Q: The target is the anaerobic ribonucleoside-triphosphate reductase-activating protein of Escherichia coli O157:H7.

Target sequence: MNYHQYYPVDIVNGPGTRCTLFVSGCVHECPGCYNKSTWRVNSGQPFTKAMEDQIINDLNDTRIKRQGISLSGGDPLHPQNVPDILKLVQRIRAECPGKDIWVWTGYKLDELNAAQMQVVDLINVLVDGKFVQDLKDPSLIWRGSSNQVVHHLR

Starting minibinder: GFYYDEEEEEEFKEFQRTKEKLFKILEILLLLIHEEGEGESKEEIEKKQEEVTEKAKNFLKNKFPKFWYHNQ

Predicted complex (target, then binder):
Amino acid sequence: MNYHQYYPVDIVNGPGTRCTLFVSGCVHECPGCYNKSTWRVNSGQPFTKAMEDQIINDLNDTRIKRQGISLSGGDPLHPQNVPDILKLVQRIRAECPGKDIWVWTGYKLDELNAAQMQVVDLINVLVDGKFVQDLKDPSLIWRGSSNQVVHHLR
Amino acid sequence: GFYYDEEEEEEFKEFQRTKEKLFKILEILLLLIHEEGEGESKEEIEKKQEEVTEKAKNFLKNKFPKFWYHNQ
């Protein structure tokens, strides 16, 4: 998989101080989305083992207390991203105790396949649904339109 | 992820640019607080770091109120 941006310290994309990874690739092509440049799966840069190692090290860095990681950008649950995302999430659960995992996806929870659900079974919060311009509500937290739902899974 | 008219798109780009700069500065400040806190308790260092992050959040919220809530 590819990613556009990694923030070792982020205070905007979820609760607390976080790591945030913005992946490439989106099948939804949502009208009115600010992140249109992330729709192509081959855009951005390769998600290397060195990048994965950096995320693990940042989450475990006791010099800066982080609550967890946010996975967003294009779509972390894009079929081409799922193998790398699953590996990352599994490693975080094994090596980063006490850190939460938040995922944004344009899919709906009830339409996810078995491979996507392997990721969902290991995360704390899923924000599901496409951005819909006609349902835009700036007062919503963690989401842009009222059709999207914040699922506190565990 | 919102689509806005041309004026809001420019404001969003400024929010993104400011956010990226602030996150880099904040990482440095949090590490400096840790280094200068040698001899302080972990709890006291974390309290100082939390105070700085709250100031950074308030700065973004006050300057870019349109974009704060949908990405939190």

A: Every structure and binding outcome discussed here is computed rather than measured.

Q: What does the first step, Y4M+F12Y, do?

A: It ranks level with the starting design, which remains the reference, the best design so far. In the binder's opening loop, Met4 loses Tyr4's packing against target Tyr34 and Lys136. Position 12, in helix 1, has no lasting contact either way.

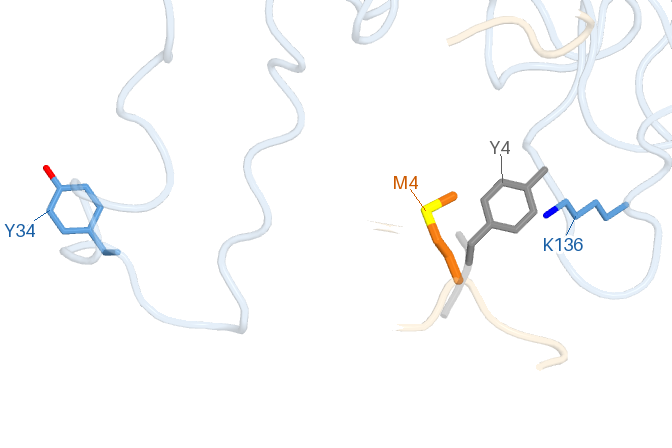
Y4M near target Tyr34 and Lys136, with the old side chain gray, the new one orange and target residues blue. Here and below, any dashes link polar atoms that lie close in one sampled model; the description keeps to bonds found in a majority of the models.

Q: And G1H+E8W+K42S?

A: Predicted binding is essentially unchanged. His1 and Ser42 find no stable partner, and Trp8 only grazes target Lys136, as glutamate does.

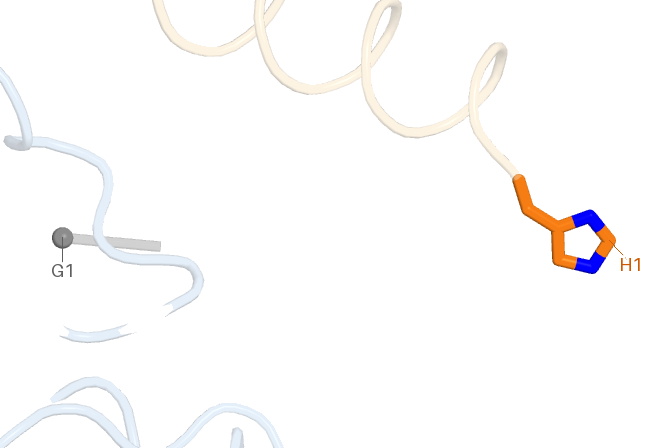
G1H, with the old binder laid onto the new pose.

Q: How does L30W+L31E+Q72L fare?

A: It ranks far lower. In helix 1, Glu31 gives up most of leucine's packing against target Arg63 and Ile64. Trp30 reaches target Val9 and Thr17 as well as Ile64, and terminal Leu72 meets target Trp104, but binder Gln49 loses its hydrogen bond to the Arg63 backbone. Added bulk and charge may disturb a patch suited to leucines.

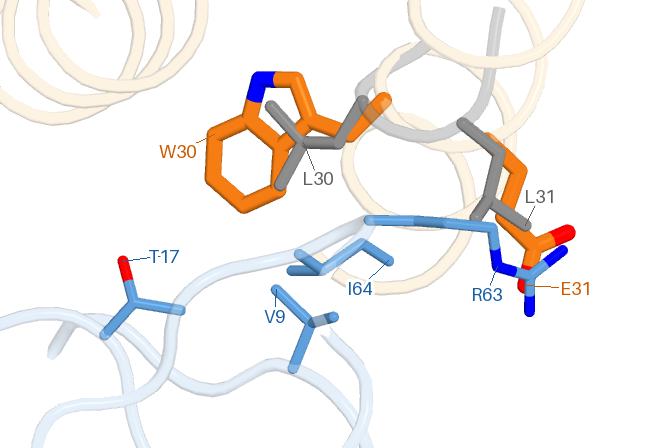
L30W+L31E beside target Val9, Thr17, Arg63 and Ile64.

Q: What about F23Q+K42Q+E50D?

A: This step is predicted to strengthen binding and becomes the reference. In helix 1, Gln23 trades phenylalanine's broad packing for hydrogen bonds to the backbone of target Val9 and Ile11, a natural role for an amide facing a loop. In helix 2, two idle positions engage: Gln42 bonds to the backbone of target Thr62, and Asp50 forms a salt bridge with target Lys65. Any of the three could contribute.

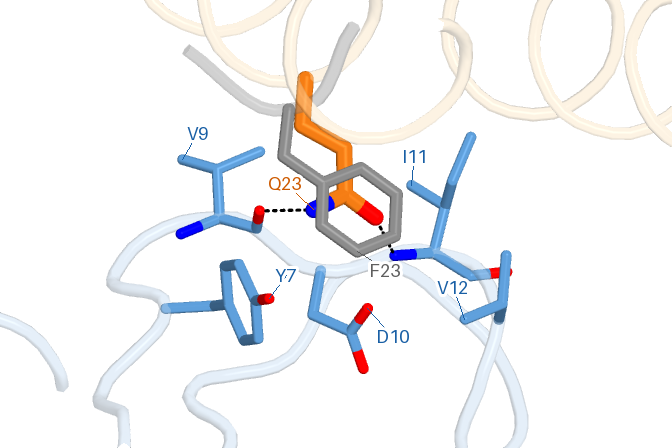
F23Q with target Tyr7 and Val9 through Val12.

Q: What comes of E20D+H34Y?

A: The rank holds about steady. Both helix 1 positions keep their roles, with Asp20 hydrogen-bonding to target Tyr7 and Tyr34 resting against target Arg63.

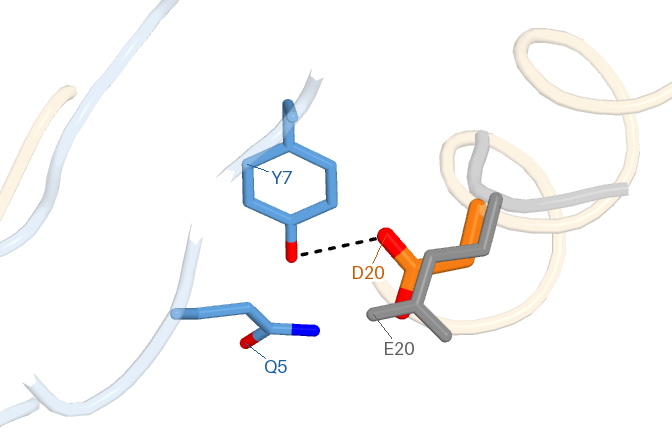
E20D near target Gln5 and Tyr7.

Q: And F2Y+Y4F?

A: It roughly ties with the reference. Tyr2 keeps the contact with target Phe131 and adds a hydrogen bond to the Gly144 backbone, without evident benefit. Position 4 still just brushes target Lys136.

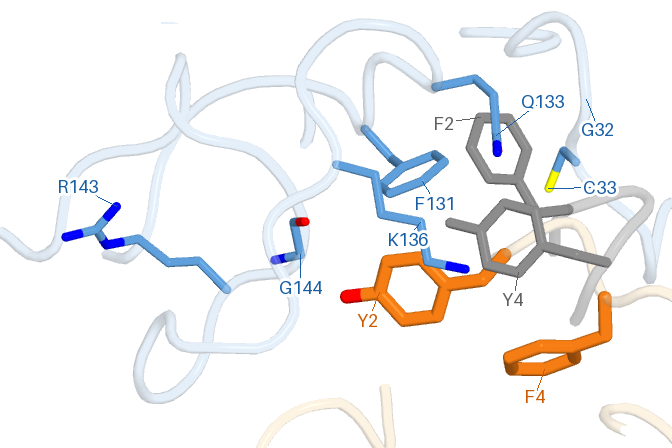
F2Y+Y4F with target Phe131, Lys136 and Gly144.

Q: What does F2Y+W68Y do?

A: It outperforms the reference in silico, and both substitutions carry forward. In the binder's tail, Tyr68 keeps tryptophan's contact with target Val12 and hydrogen-bonds to the Ile11 backbone. Binder His70 and Gln72 gain bonds to target Leu140 and Asn13, respectively. Tyr2 leaves target Phe131, and since F2Y brings no gain in the previous step, W68Y is the likelier contributor, though it is never tried alone.

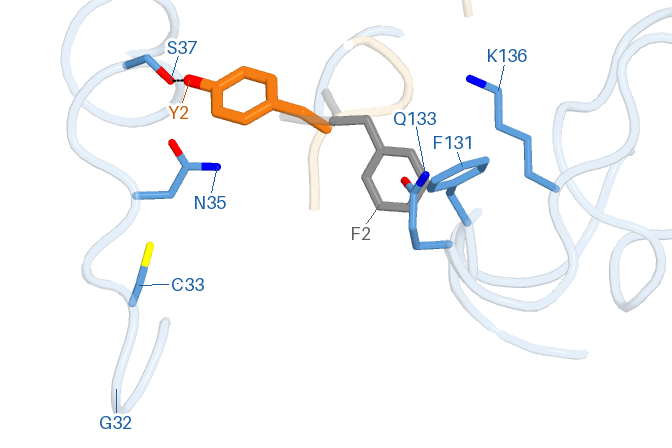
F2Y near target Asn35, Phe131 and Lys136.

Q: How about Y3Q+T53V?

A: The ranking hardly moves, although contacts thin out. Gln3 loses tyrosine's packing against target Phe131, and Val53, lacking a hydroxyl, drops helix 2's hydrogen bond to target Thr17. Neither contact seems essential.

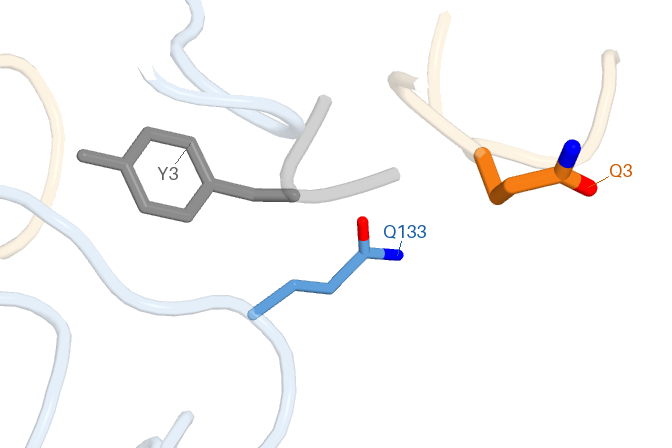
Y3Q near target Gln133, with the old binder laid onto the new pose.

Q: And E8Q+Q42H+E46W+Q72S?

A: These substitutions are predicted to weaken binding. His42 loses the bond to the target's Thr62 backbone, though Trp46 picks one up. The shorter Ser72 still bonds to target Asn13 but no longer to Val12, and Gln8 has no stable partner. Binder Asp50 also stops packing against target Lys65, so disruption along helix 2 is one possible cause.

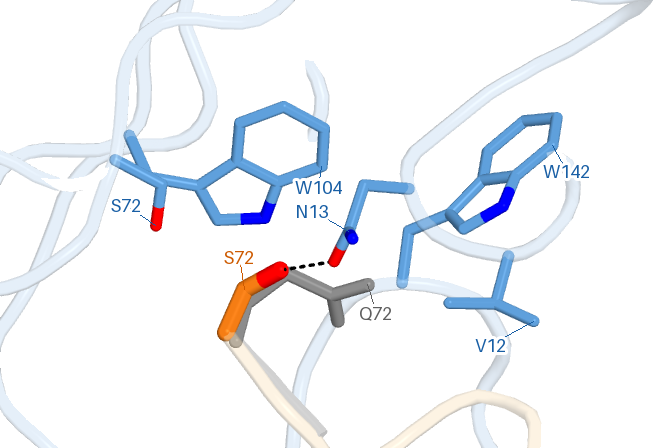
Q72S with target Val12, Asn13 and Trp104.

Q: Where does Y2F+E20D+Q23F+D50E land?

A: It underperforms in silico. Phe23 regains broad packing but forfeits glutamine's backbone bonds, and Glu50 loses the salt bridge to target Lys65 despite having the same charge. Asp20 still holds target Tyr7, and Phe2 gains contacts around target Tyr34 and Phe131. The reversals at 23 and 50 plausibly explain the drop, but their effects are not separated.

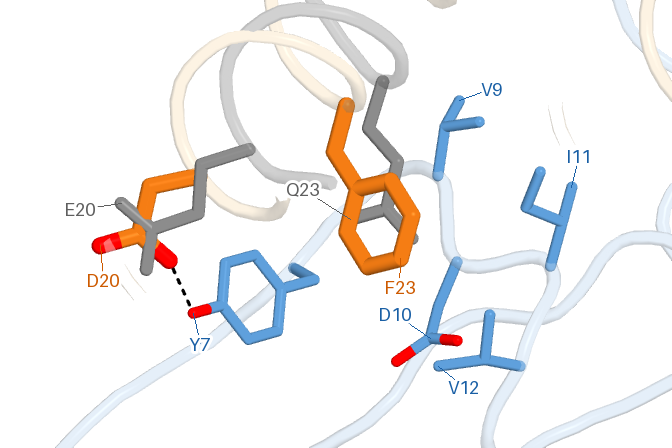
Q23F+E20D beside target Tyr7 and Val9 through Val12.

Q: What about Y2I+Y3M?

A: Predicted binding stays much the same. Ile2 makes only glancing contact, as tyrosine does. Met3 keeps target Phe131 and adds packing along Gly32 to Tyr34, plus backbone hydrogen bonds. Extra contacts in this binder loop again bring no advantage.

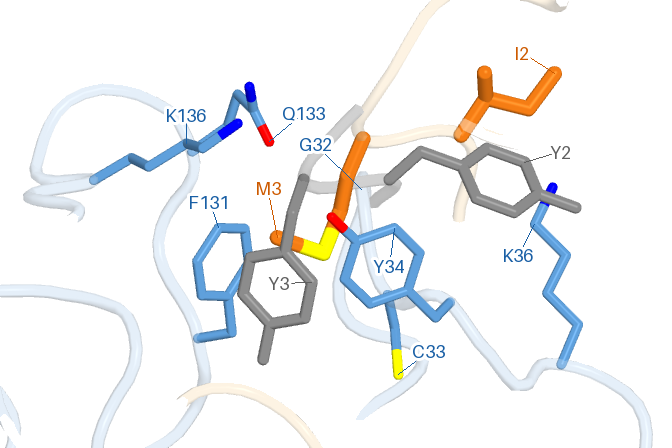
Y2I+Y3M with target Gly32, Cys33, Tyr34 and Phe131.

Q: And Y3F+Q23N+H70Q?

A: It ranks alongside the reference. The shorter amide of Asn23 keeps the bond to the target's Ile11 backbone and bonds to Asp10 instead of Val9, perhaps a fair exchange. Gln70 loses histidine's bonds to the backbone of target Pro138 and Leu140, and Phe3 leaves target Phe131, at no apparent net cost.

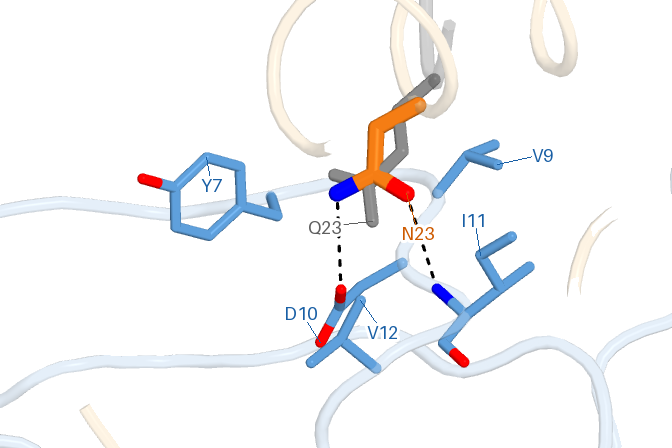
Q23N near target Val9, Asp10 and Ile11.

Q: How does Y3Q+E27K+E46D+N71D do?

A: There is no clear change in silico. Lys27 lies against target Val9 despite the charge reversal, Asp46 stays on target Lys65, and Gln3 makes only light contacts. In the tail, Asp71 engages target Val12 and Asn13 more closely than asparagine does, but sits near the target's negative Asp10, which may offset that.

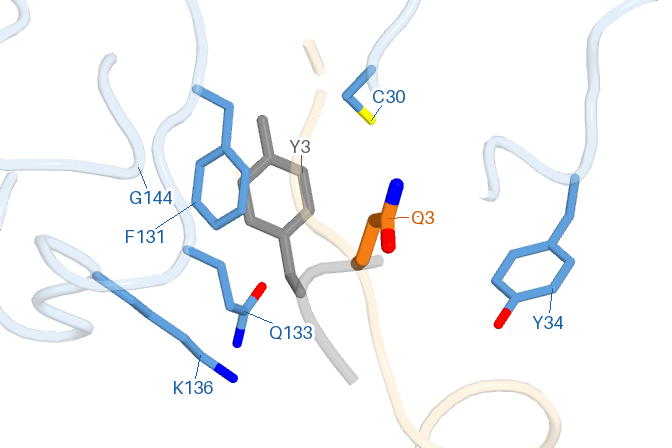
Y3Q among target Tyr34, Phe131, Gln133 and Lys136.

Q: What happens with K19V+Q23L+E27V?

A: The result is about even. In helix 1, Val19 and Val27 preserve contacts with target Val12 and Val9, respectively. Leu23 touches target Asp10 but cannot make glutamine's hydrogen bonds, so those appear dispensable in this combination.

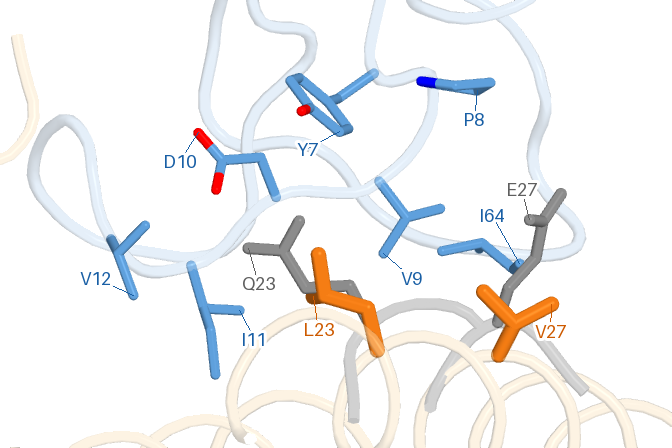
Q23L+E27V with target Val9, Asp10 and Ile11.

Q: And E20N+Q23L+L29I+E46D?

A: This step ranks slightly lower. Leu23 again loses the backbone bonds, while Asn20 keeps the hydrogen bond to target Tyr7 but not the packing. Asp46 remains against target Lys65, and position 29 stays out of contact. Since leucine at 23 is tolerated in the previous step, the contacts offer no clear explanation.

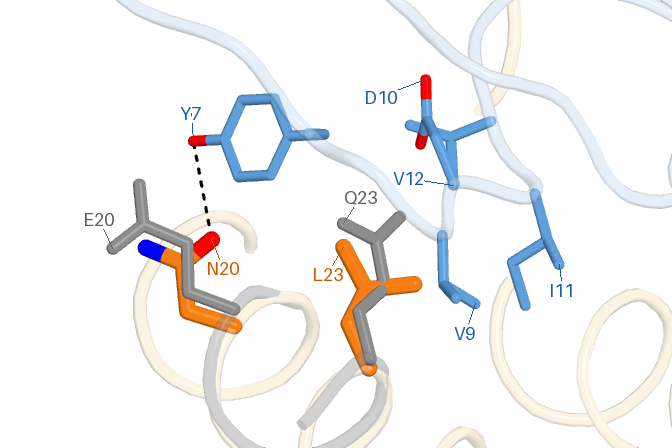
Q23L+E20N beside target Tyr7, Asp10 and Ile11.

Q: What does E6D+E20N+T53V+N71D do?

A: It ranks slightly higher and becomes the reference. Asp71 turns a glancing contact into packing against target Val12 and Asn13, with a hydrogen bond to the latter. Asn20 retains both interactions with target Tyr7, Val53 loses the bond to target Thr17, and Asp6 has no lasting partner. The tail contact may help, but N71D also appears in a neutral step, so the credit is uncertain.

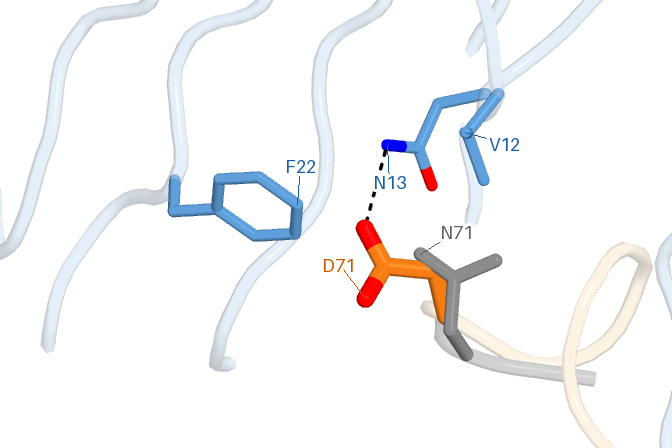
N71D with target Val12, Asn13 and Phe22.

Q: How about N20H+L30K+E46K+K57Y?

A: It is predicted to weaken binding sharply. The binder cannot be placed reliably, so only the old contacts offer clues. Lys30 puts a charge where leucine meets target Ile64, and Lys46 may repel target Lys65. Tyr57 replaces a lysine bonded to the backbone of target Ile11 and Gly16, while His20 changes the partner of target Tyr7.

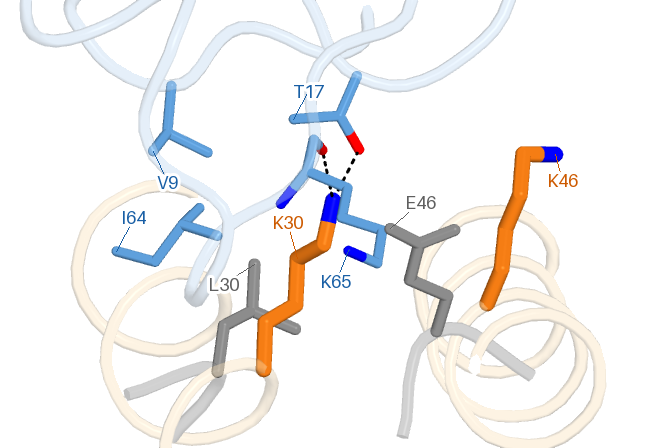
L30K+E46K with target Val9, Thr17, Ile64 and Lys65.

Q: Which design is best overall?

A: The one carrying F2Y+E6D+E20N+F23Q+K42Q+E50D+T53V+W68Y+N71D, which ranks far higher than the start and has a confidently predicted interface.

Its sequence: GYYYDDEEEEEFKEFQRTKNKLQKILEILLLLIHEEGEGESQEEIEKKQDEVVEKAKNFLKNKFPKFYYHDQ

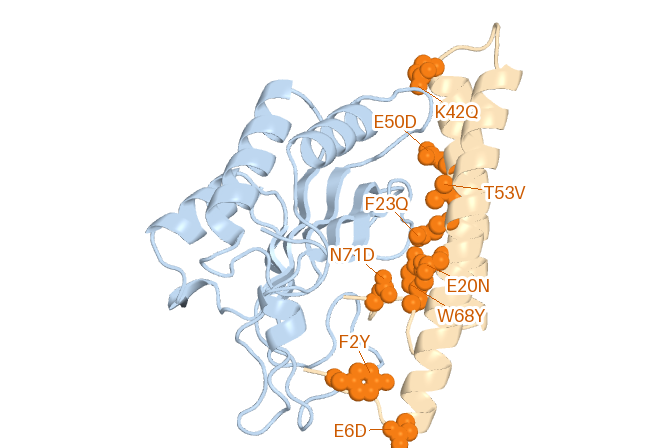
The final complex, with the target pale blue, the binder pale orange and side chains that differ from the start as orange spheres.

Q: What does this target want from a binder?

A: The predictions favor a grip on two target loops. Along target Val9 to Gly16, they favor nonpolar packing from binder Phe15, Leu26 and Leu60, together with side chains that hydrogen-bond to the backbone: Gln23, Lys57 and Tyr68. Position 23 also accepts asparagine or, in one combination, leucine. Nearby, binder position 20 suits an acid or amide that bonds to target Tyr7.

At target Thr62 to Lys65, they favor binder leucines at 30 and 31, backbone-bonding glutamines at 42 and 49, and acids at 46 and 50 facing the lysine, with aspartate preferred at 50. The binder's tail extends the interface, with Tyr69 against target Ile141 and Trp142, and polar residues at 71 and 72 bonding to target Asn13.

The predictions argue against charge or bulk in place of the two leucines, a positive residue facing target Lys65, and replacing binder Lys57, although each warning comes from combined substitutions. Adding contacts through the binder's first four residues shows no clear predicted benefit.